Student: The target is toxin RelE from Erysipelotrichales: MNWDYVLTEEAKKDFKKMDGTQKQIVLAMLEKLRINPLPKFKGGYGIPLGNDTTTGNLSTYLKLKARGFGIRIVYELIEEDGISKVIVIGMREDKKVYKQAVKRIRQQKAD

The starting binder is: DPDREFELTNEAIDELGDLAAELGLSDEAADDFESEVSMVASGKAPGLDPNVSVSAEDILRVYKEMKELLKEGMSAEDLIEYLFDELKRLAAQ

Here is the predicted structure of the unmutated complex.
């Protein structure tokens, strides 16, 4: 199966706000989605997310992390199409990445 | 409410993974640990009954034991195996 990714319009804006070093790290992270976006328990890079009462429901979504740089990427794997849909590219220090992902997902479904 | 079960949020699980890496696990091993904690918290860990869950307090207790085992010189590979086995044991109770 050939894997690829697409960014939502909001995720494109997230990427544009980053500096050159951050952009290079994000590009390296996104390349993992072209290599293997499956969850870790299936041998991929994706860390599964869950449902919690504080943040909301992300139980069908996955993330990537760059710990040294504080970057997180939240994505939806559309496995039948081989596409990872990137929802949020955010910084750990904001402590809003998962809440932002839930908000964007809810707006996407309402549209 | 002191009687309400403590819930592991996506943000708390993220922090546990970062702490595991700070304690000496490689980034890949910390990602494996974080993934397993997330699945156990959701009742989806491989080999576990989907109707059984592990409390946030149990996971935090296992994390504290991990810190002590690292101080005693346990290798990261052995520690990951211990943590998986312990989380599975708690989920089976």
């Amino acid at each position: 199966m050939n894997w690829d990714y697409v960014l939502t319009e909001e995720a494109k804006k997230d990427f544009k706000k980053m500096d050159g070093t951050q952009k290079q790290i994000v590009l390296a992270m996104l390349e993992k989605l072209r290599i293997n976006p499956l969850p870790k328990f299936k041998g991929g890079y994706g860390i599964p997310l869950g449902n919690d009462t504080t943040t909301g429901n992300l139980s069908t979504y996955l993330k990537l992390k760059a710990r040294g740089f504080g970057i997180r990427i939240v994505y939806e794997l559309i496995e039948e199409d081989g596409i990872s849909k990137v929802i949020v590219i955010g910084m750990r220090e904001d402590k809003k990445v998962y809440k932002q992902a839930v908000k964007r997902i809810r707006q996407q479904k309402a549209d | 409410d002191p009687d309400r079960e403590f819930e592991l949020t996506n943000e708390a699980i993220d922090e546990l993974g970062d702490l595991a890496a700070e304690l000496g696990l490689s980034d890949e091993a910390a990602d494996d640990f974080e993934s397993e904690v997330s699945m156990v918290a959701s009742g989806k860990a491989p080999g576990l009954d989907p109707n059984v869950s592990v409390s946030a307090e149990d996971i935090l207790r296992v994390y504290k034991e991990m810190k002590e085992l690292l101080k005693e010189g346990m290798s990261a590979e052995d520690l990951i195996e211990y943590l998986f086995d312990e989380l599975k044991r708690l989920a089976a109770q």

Tutor: All structures and binding effects discussed here are computed predictions, not measurements.

Student: What happens with binder threonine 9 to glutamine, aspartate 14 to tyrosine and serine 35 to aspartate?

Tutor: This variant scores far below the starting design, our baseline, and has no reliable pose. Binder Asp14 originally forms salt bridges with target Lys63, Lys65 and Arg72. A bulky, neutral tyrosine probably suits that positive cluster poorly, though the other substitutions may contribute.

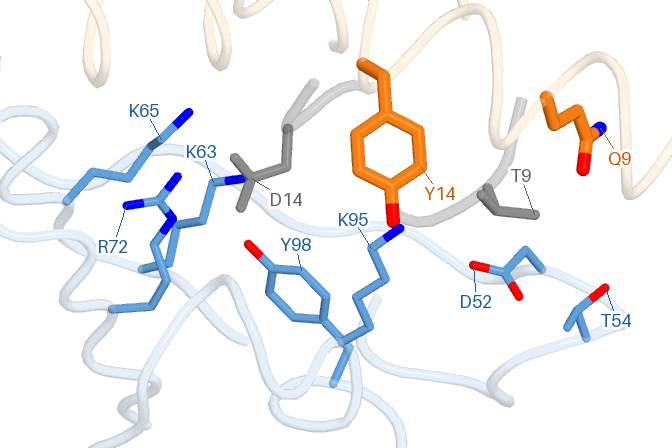
Aspartate 14 to tyrosine and threonine 9 to glutamine are overlaid on the baseline pose, with old side chains gray, new ones orange, and target residues including Asp52, Lys65 and Arg72 blue. These views use one predicted model apiece and draw its polar contacts as dashes; the discussion ignores those that don't recur across predictions.

Student: What about aspartate 18 to lysine with aspartate 31 to glutamate?

Tutor: The pair is expected to hurt greatly, and the binder cannot be placed with confidence. Its Asp18 pairs with target Lys65, Arg67, Arg72 and Arg92, which would likely repel lysine. Lengthening binder Asp31 might also disturb its salt bridge to target Arg67.

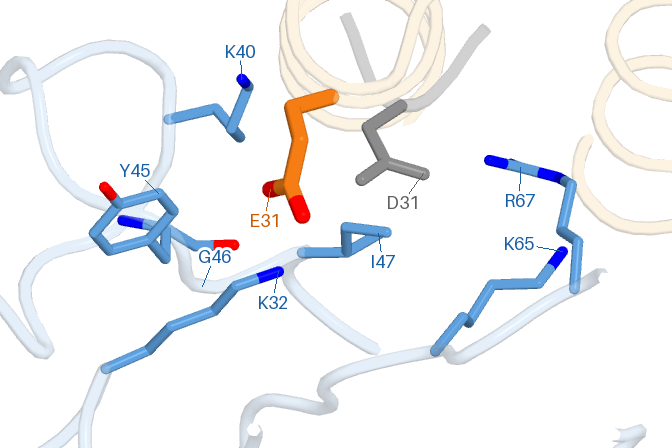
Aspartate 31 to glutamate is overlaid on the baseline pose near target Lys40, Ile47 and Arg67.

Student: And glutamate 15 to arginine with lysine 44 to histidine?

Tutor: They score about level with the baseline, which stays. Both original residues only graze the target. Binder Arg15 approaches the like charge of target Arg92, and His44 makes no lasting contact, but there seems to be little to lose in this pose.

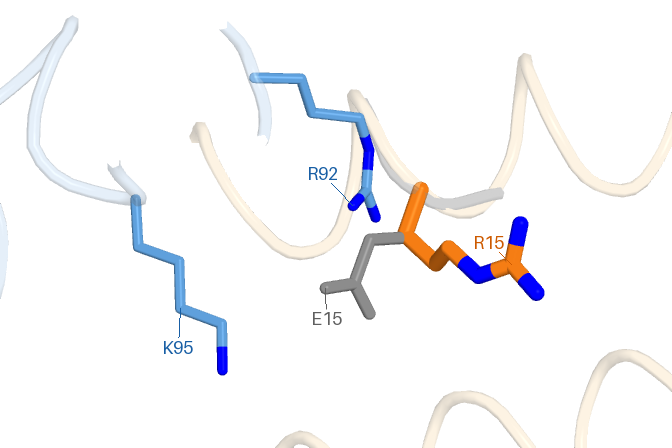
Glutamate 15 to arginine appears beside target Arg92 and Lys95.

Student: How do threonine 9 to valine, serine 38 to threonine and lysine 44 to arginine fare?

Tutor: They come out ahead in the prediction and form the new baseline. Binder residue 9 moves from target Asp52 to Gly50 and Asn51. Binder Thr38 rests against target Pro48, where serine made a hydrogen bond to the backbone, and binder Arg44 reaches target Leu58.

The pose also shifts: binder Asp3 gains packing against target Val102 and a salt bridge to Arg106, while binder Glu7 leaves target Thr53. A closer fit along the target loop may explain the gain, but no single substitution can be credited.

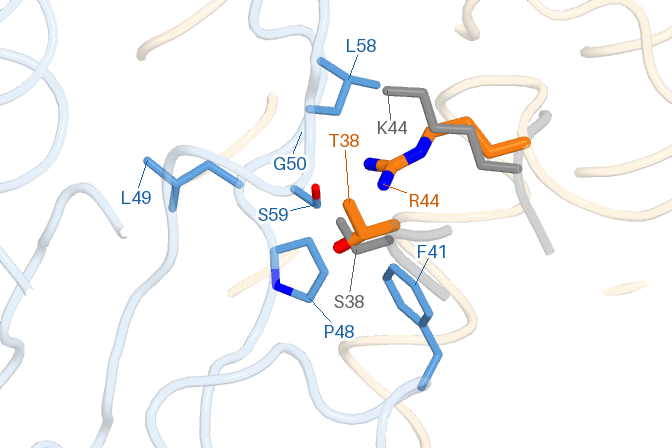
Serine 38 to threonine and lysine 44 to arginine are shown with target Pro48, Leu58 and Ser59.

Student: What follows from glutamate 11 to phenylalanine, aspartate 14 to asparagine and glutamate 15 to arginine?

Tutor: The variant falls far behind in the prediction, with no dependable pose. In the baseline, all these acids form salt bridges with target Arg92. Removing them and adding a positive charge probably spoils the first helix's match to this basic surface.

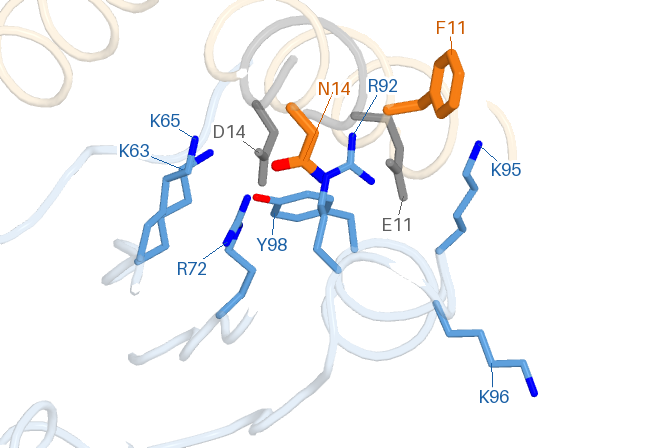
Aspartate 14 to asparagine and glutamate 11 to phenylalanine are overlaid on the baseline pose near target Lys65, Arg92 and Tyr98.

Student: What about asparagine 10 to phenylalanine, aspartate 27 to tryptophan and threonine 38 to phenylalanine?

Tutor: Together they score far below the baseline. Each ring touches more of the target, but binder residue 10 loses its hydrogen bond to the backbone of target Gly50, and binder Phe6 loses target Leu49 and Val102. The new Phe10 touches those same residues, so it may crowd Phe6 out.

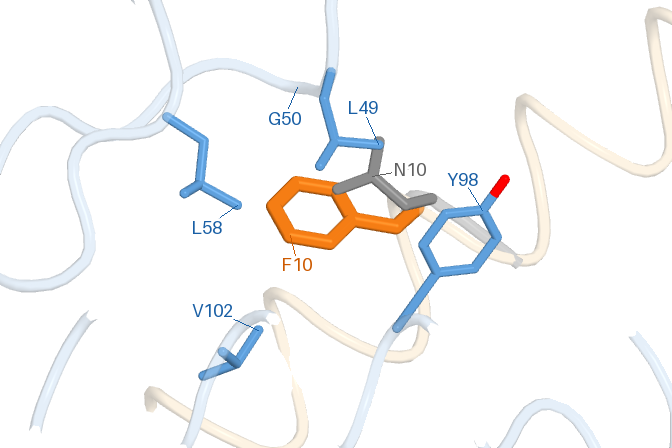
Asparagine 10 to phenylalanine is shown among target Leu49, Gly50, Tyr98 and Val102.

Student: And aspartate 14 to phenylalanine with serine 35 to glutamate?

Tutor: This is expected to hurt badly. Binder Phe14 lies against target Lys65, Arg72 and Arg92 but cannot pair with their charges, and binder Glu15 and Asp18 lose salt bridges too. New hydrogen bonds from binder Glu35 to the backbone of target Lys40 and Phe41 apparently cannot compensate.

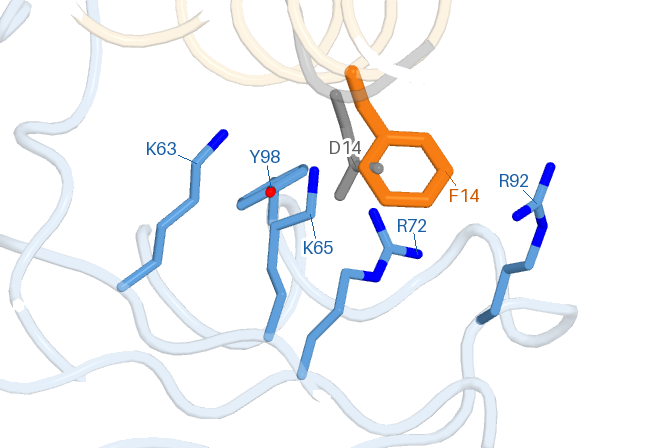
Aspartate 14 to phenylalanine appears with target Lys65, Arg72 and Arg92.

Student: How about aspartate 18 to glutamine and aspartate 32 to tyrosine?

Tutor: The prediction is essentially unchanged, so the baseline stays. Binder Gln18 gives up salt bridges but hydrogen-bonds to target Arg72 and rests against Arg92. Binder Tyr32 only brushes target Lys40, aspartate's former partner. New contacts between binder Ala30 and target Arg67 may offset the losses, and neither charge looks indispensable.

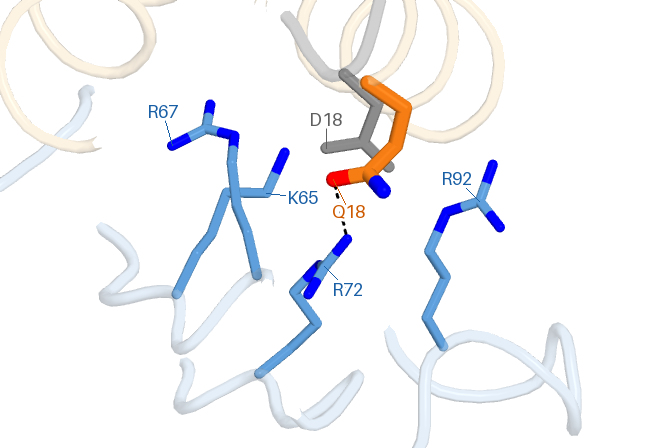
Aspartate 18 to glutamine is drawn with target Lys65, Arg67, Arg72 and Arg92.

Student: What do threonine 38 to serine and methionine 39 to glutamate do?

Tutor: They score below the baseline. Binder Ser38 trades packing for its old hydrogen bond to target Pro48, and binder Arg44 leaves target Leu58. Binder Glu39 still meets target Phe41, but a charged group probably suits that ring less than methionine does. Either substitution could be responsible.

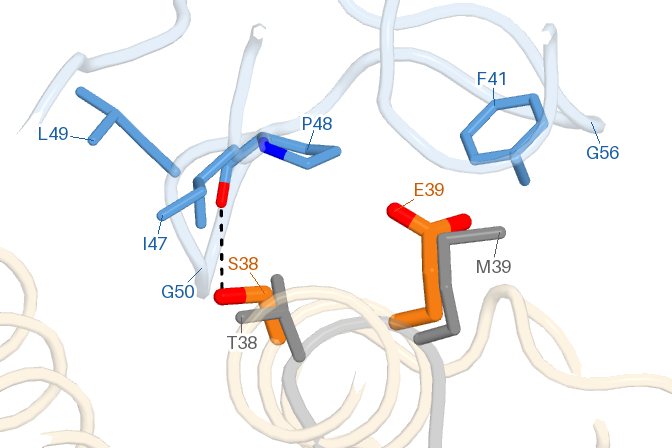
Threonine 38 to serine and methionine 39 to glutamate appear near target Phe41 and Pro48.

Student: And phenylalanine 6 to proline with glutamate 28 to leucine?

Tutor: That variant comes out far behind, and its predicted placement is uncertain. Binder Phe6 normally sits against target Leu49, Asp52 and Val102, whereas binder Glu28 hardly reaches target Lys40. Proline is the likelier cause, since it removes the ring and can disrupt a helix.

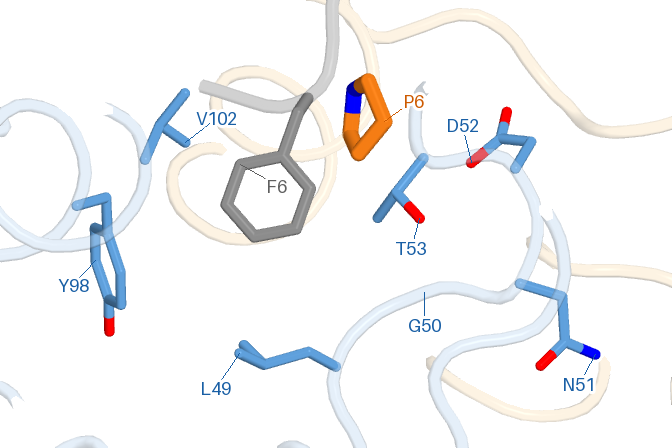
Phenylalanine 6 to proline is shown with target Leu49, Asp52 and Val102.

Student: What about proline 2 to valine and glutamate 7 to aspartate?

Tutor: The pair is expected to make little difference and is not kept. Binder residue 2 remains at the fringe near target Arg106. Binder Asp7 loses target Tyr98 but keeps Lys99 and hydrogen-bonds to its backbone, plausibly an even exchange.

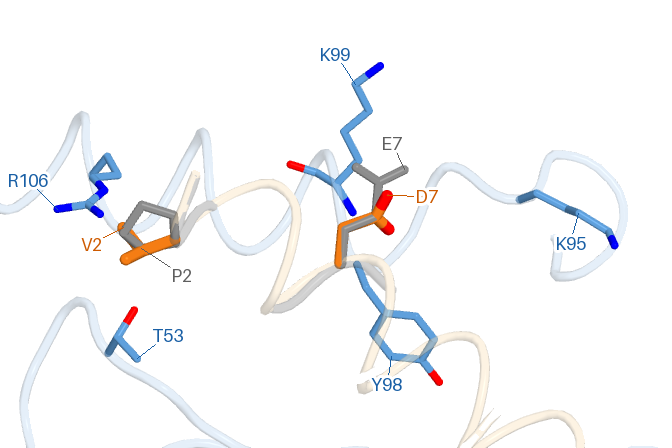
Glutamate 7 to aspartate and proline 2 to valine are drawn with target Tyr98, Lys99 and Arg106.

Student: How do glutamate 7 to arginine, asparagine 10 to histidine and aspartate 14 to glutamate compare?

Tutor: They score far below the baseline. Binder His10 preserves the hydrogen bond to target Gly50, but binder Glu14 loses the salt bridges to target Lys63 and Arg92, suggesting that length matters alongside charge. Binder Arg7 also puts a positive charge by target Lys99, so the cause is not isolated.

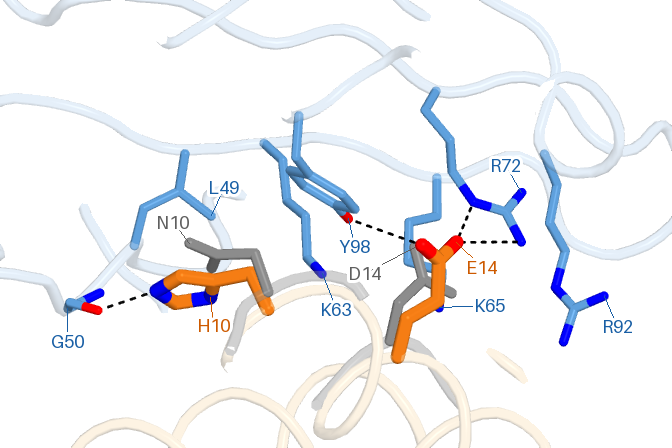
Aspartate 14 to glutamate and asparagine 10 to histidine appear with target Gly50, Lys63, Lys65 and Arg92.

Student: And glutamate 15 to aspartate with leucine 60 to arginine?

Tutor: This variant scores above the baseline and replaces it. Binder Asp15 keeps glutamate's salt bridge to target Arg92, while binder residue 60, in the third helix, has no persistent target contact before or after. The contacts do not explain the gain.

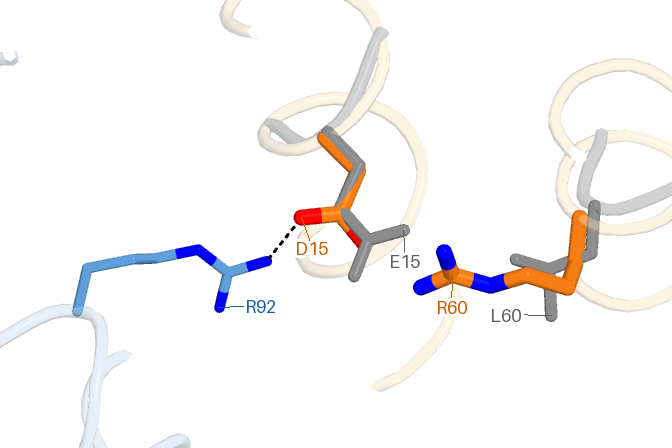
Glutamate 15 to aspartate and leucine 60 to arginine are shown with target Arg92.

Student: What happens with glutamate 7 to tyrosine, asparagine 10 to lysine and serine 35 to alanine?

Tutor: They are expected to hurt. Binder Tyr7 and Ala35 add packing against target Tyr98 and Pro48 respectively, but binder Lys10 hydrogen-bonds to target Leu49 instead of Gly50. Binder Val9, Glu11 and Thr38 all lose contacts, suggesting that the fit loosens more widely.

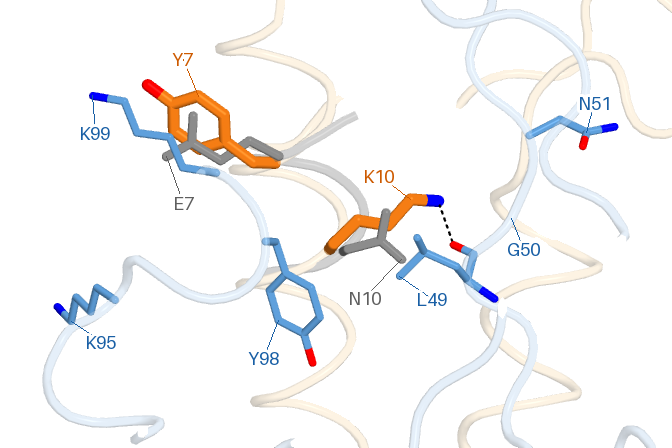
Asparagine 10 to lysine and glutamate 7 to tyrosine appear near target Leu49, Gly50, Tyr98 and Lys99.

Student: What about aspartate 14 to histidine and aspartate 15 to arginine?

Tutor: The prediction puts them behind the baseline. Binder His14 hydrogen-bonds to target Lys65 but lacks aspartate's salt bridges. Binder residues 11 and 15 both lose their pairing with target Arg92, and the new arginine sits near target Lys95. Poorer charge matching is the likely reason.

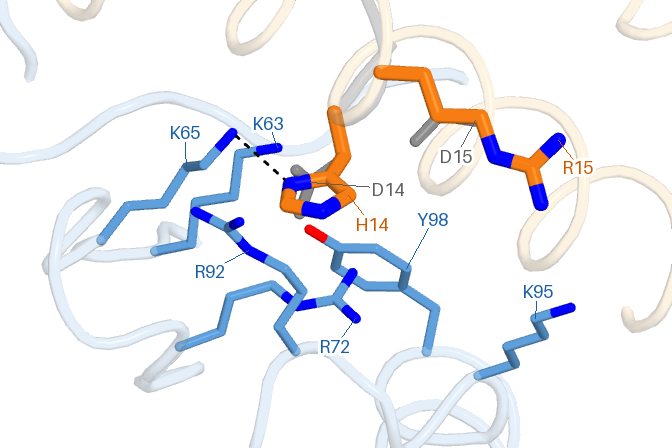
Aspartate 14 to histidine and aspartate 15 to arginine are drawn with target Lys65, Arg92 and Lys95.

Student: And glutamate 5 to aspartate with arginine 44 to isoleucine?

Tutor: That pair scores far below the baseline. Binder Ile44 touches target Gly56, Asn57 and Leu58 but cannot make arginine's hydrogen bond to the backbone of target Leu49. Binder Arg60 also ends up near target Arg92. Both effects may matter, though binder Asp5, which just skims target Thr53, cannot be ruled out.

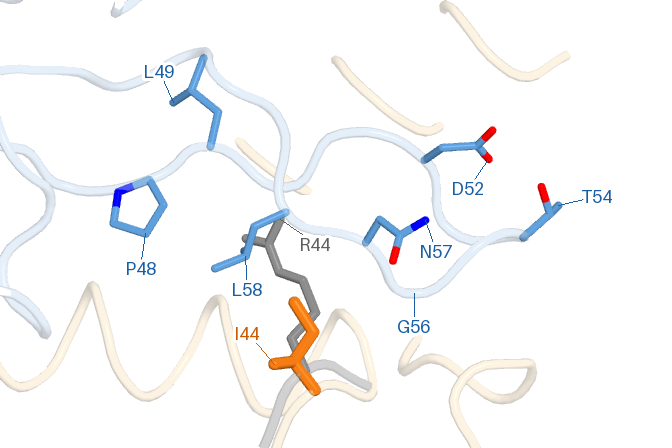
Arginine 44 to isoleucine is shown beside target Leu49, Gly56, Asn57 and Leu58.

Student: How about glycine 17 to arginine, aspartate 18 to glutamate and glutamate 34 to arginine?

Tutor: They are expected to hurt severely, and no trustworthy pose emerges. Binder Glu34 normally pairs with target Lys63, Lys65 and Arg67, and binder Gly17 and Asp18 face the same patch. Arginines there probably bring both repulsion and crowding.

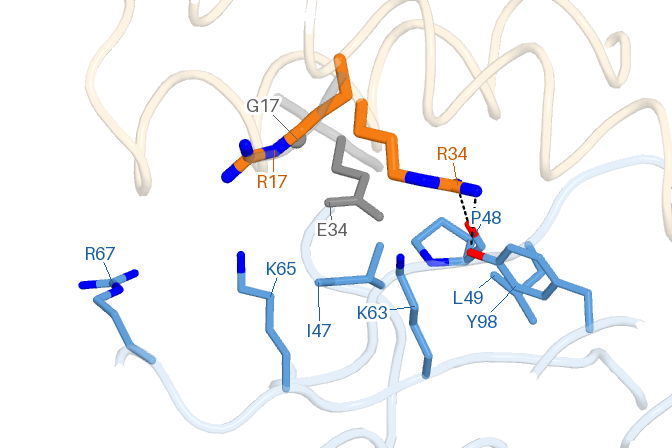
Glutamate 34 to arginine and glycine 17 to arginine appear with target Lys63, Lys65 and Arg67.

Student: What do glutamate 5 to aspartate, phenylalanine 6 to methionine and aspartate 31 to proline do?

Tutor: They come out behind in the prediction. Binder Met6 retains contact with target Leu49 and Val102, and binder Asp5 stays peripheral. Binder Pro31 loses the salt bridge to target Arg67, and binder Asp18 and Asp27 lose bonds to it too. That loss, or proline straining the second helix, could explain the result.

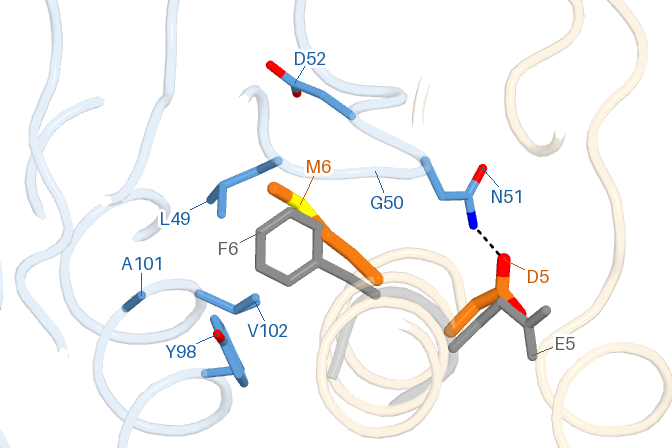
Phenylalanine 6 to methionine and glutamate 5 to aspartate are drawn near target Leu49, Asn51 and Val102.

Student: And phenylalanine 6 to serine, asparagine 10 to leucine and aspartate 14 to histidine?

Tutor: The variant scores far below the baseline and has no convincing placement. Serine lacks the ring that meets target Leu49 and Val102, leucine's side chain cannot hydrogen-bond to target Gly50, and histidine lacks the negative charge. Together they probably strip much of the first helix's binding face.

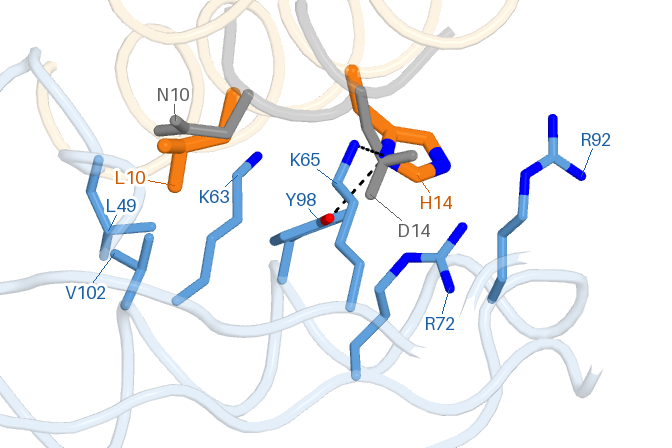
Aspartate 14 to histidine and asparagine 10 to leucine are shown with target Leu49, Lys65, Arg72 and Tyr98.

Student: Which design is best overall?

Tutor: It carries threonine 9 to valine, glutamate 15 to aspartate, serine 38 to threonine, lysine 44 to arginine and leucine 60 to arginine. It scores far above the start, with a confidently predicted interface.

Its sequence is: DPDREFELVNEAIDDLGDLAAELGLSDEAADDFESEVTMVASGRAPGLDPNVSVSAEDIRRVYKEMKELLKEGMSAEDLIEYLFDELKRLAAQ

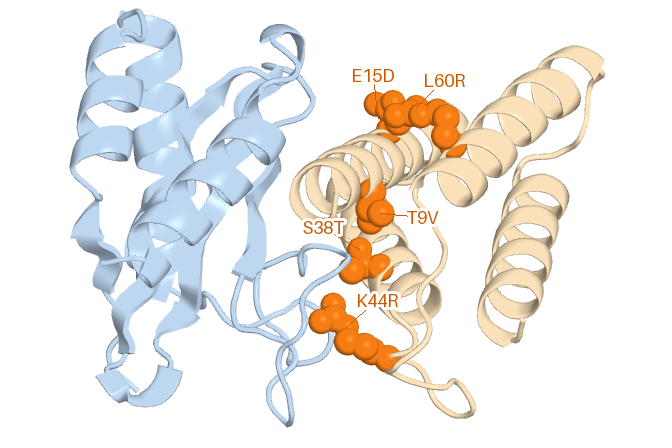
The whole complex shows the target in pale blue and the binder in pale orange, with side chains that differ from the start as orange spheres.

Student: What does this target want from a binder?

Tutor: The predictions favor an acidic face against target Lys63, Lys65, Arg67, Arg72 and Arg92. Binder Asp14 lies at its center, supported by Glu11, Asp15 and Asp18 in the first helix and Asp27, Asp31 and Glu34 in the second. Every variant replacing Asp14 falls behind, even with glutamate, whereas the variant with neutral residues at 18 and 32 holds level.

Around those charges, they favor a large hydrophobic residue at binder position 6 against target Leu49 and Val102, and a compact hydrogen-bonding one, binder Asn10, at target Gly50. Binder Val9 and Thr38 supply modest branched side chains along the target loop, binder Met39 covers target Phe41, and binder Arg44 offers both reach and a hydrogen bond.

They disfavor positive charges at binder positions 18 and 34, rings at 10 and 14, and prolines within the contacting helices. Because every variant combines substitutions, these preferences for individual positions remain inferences.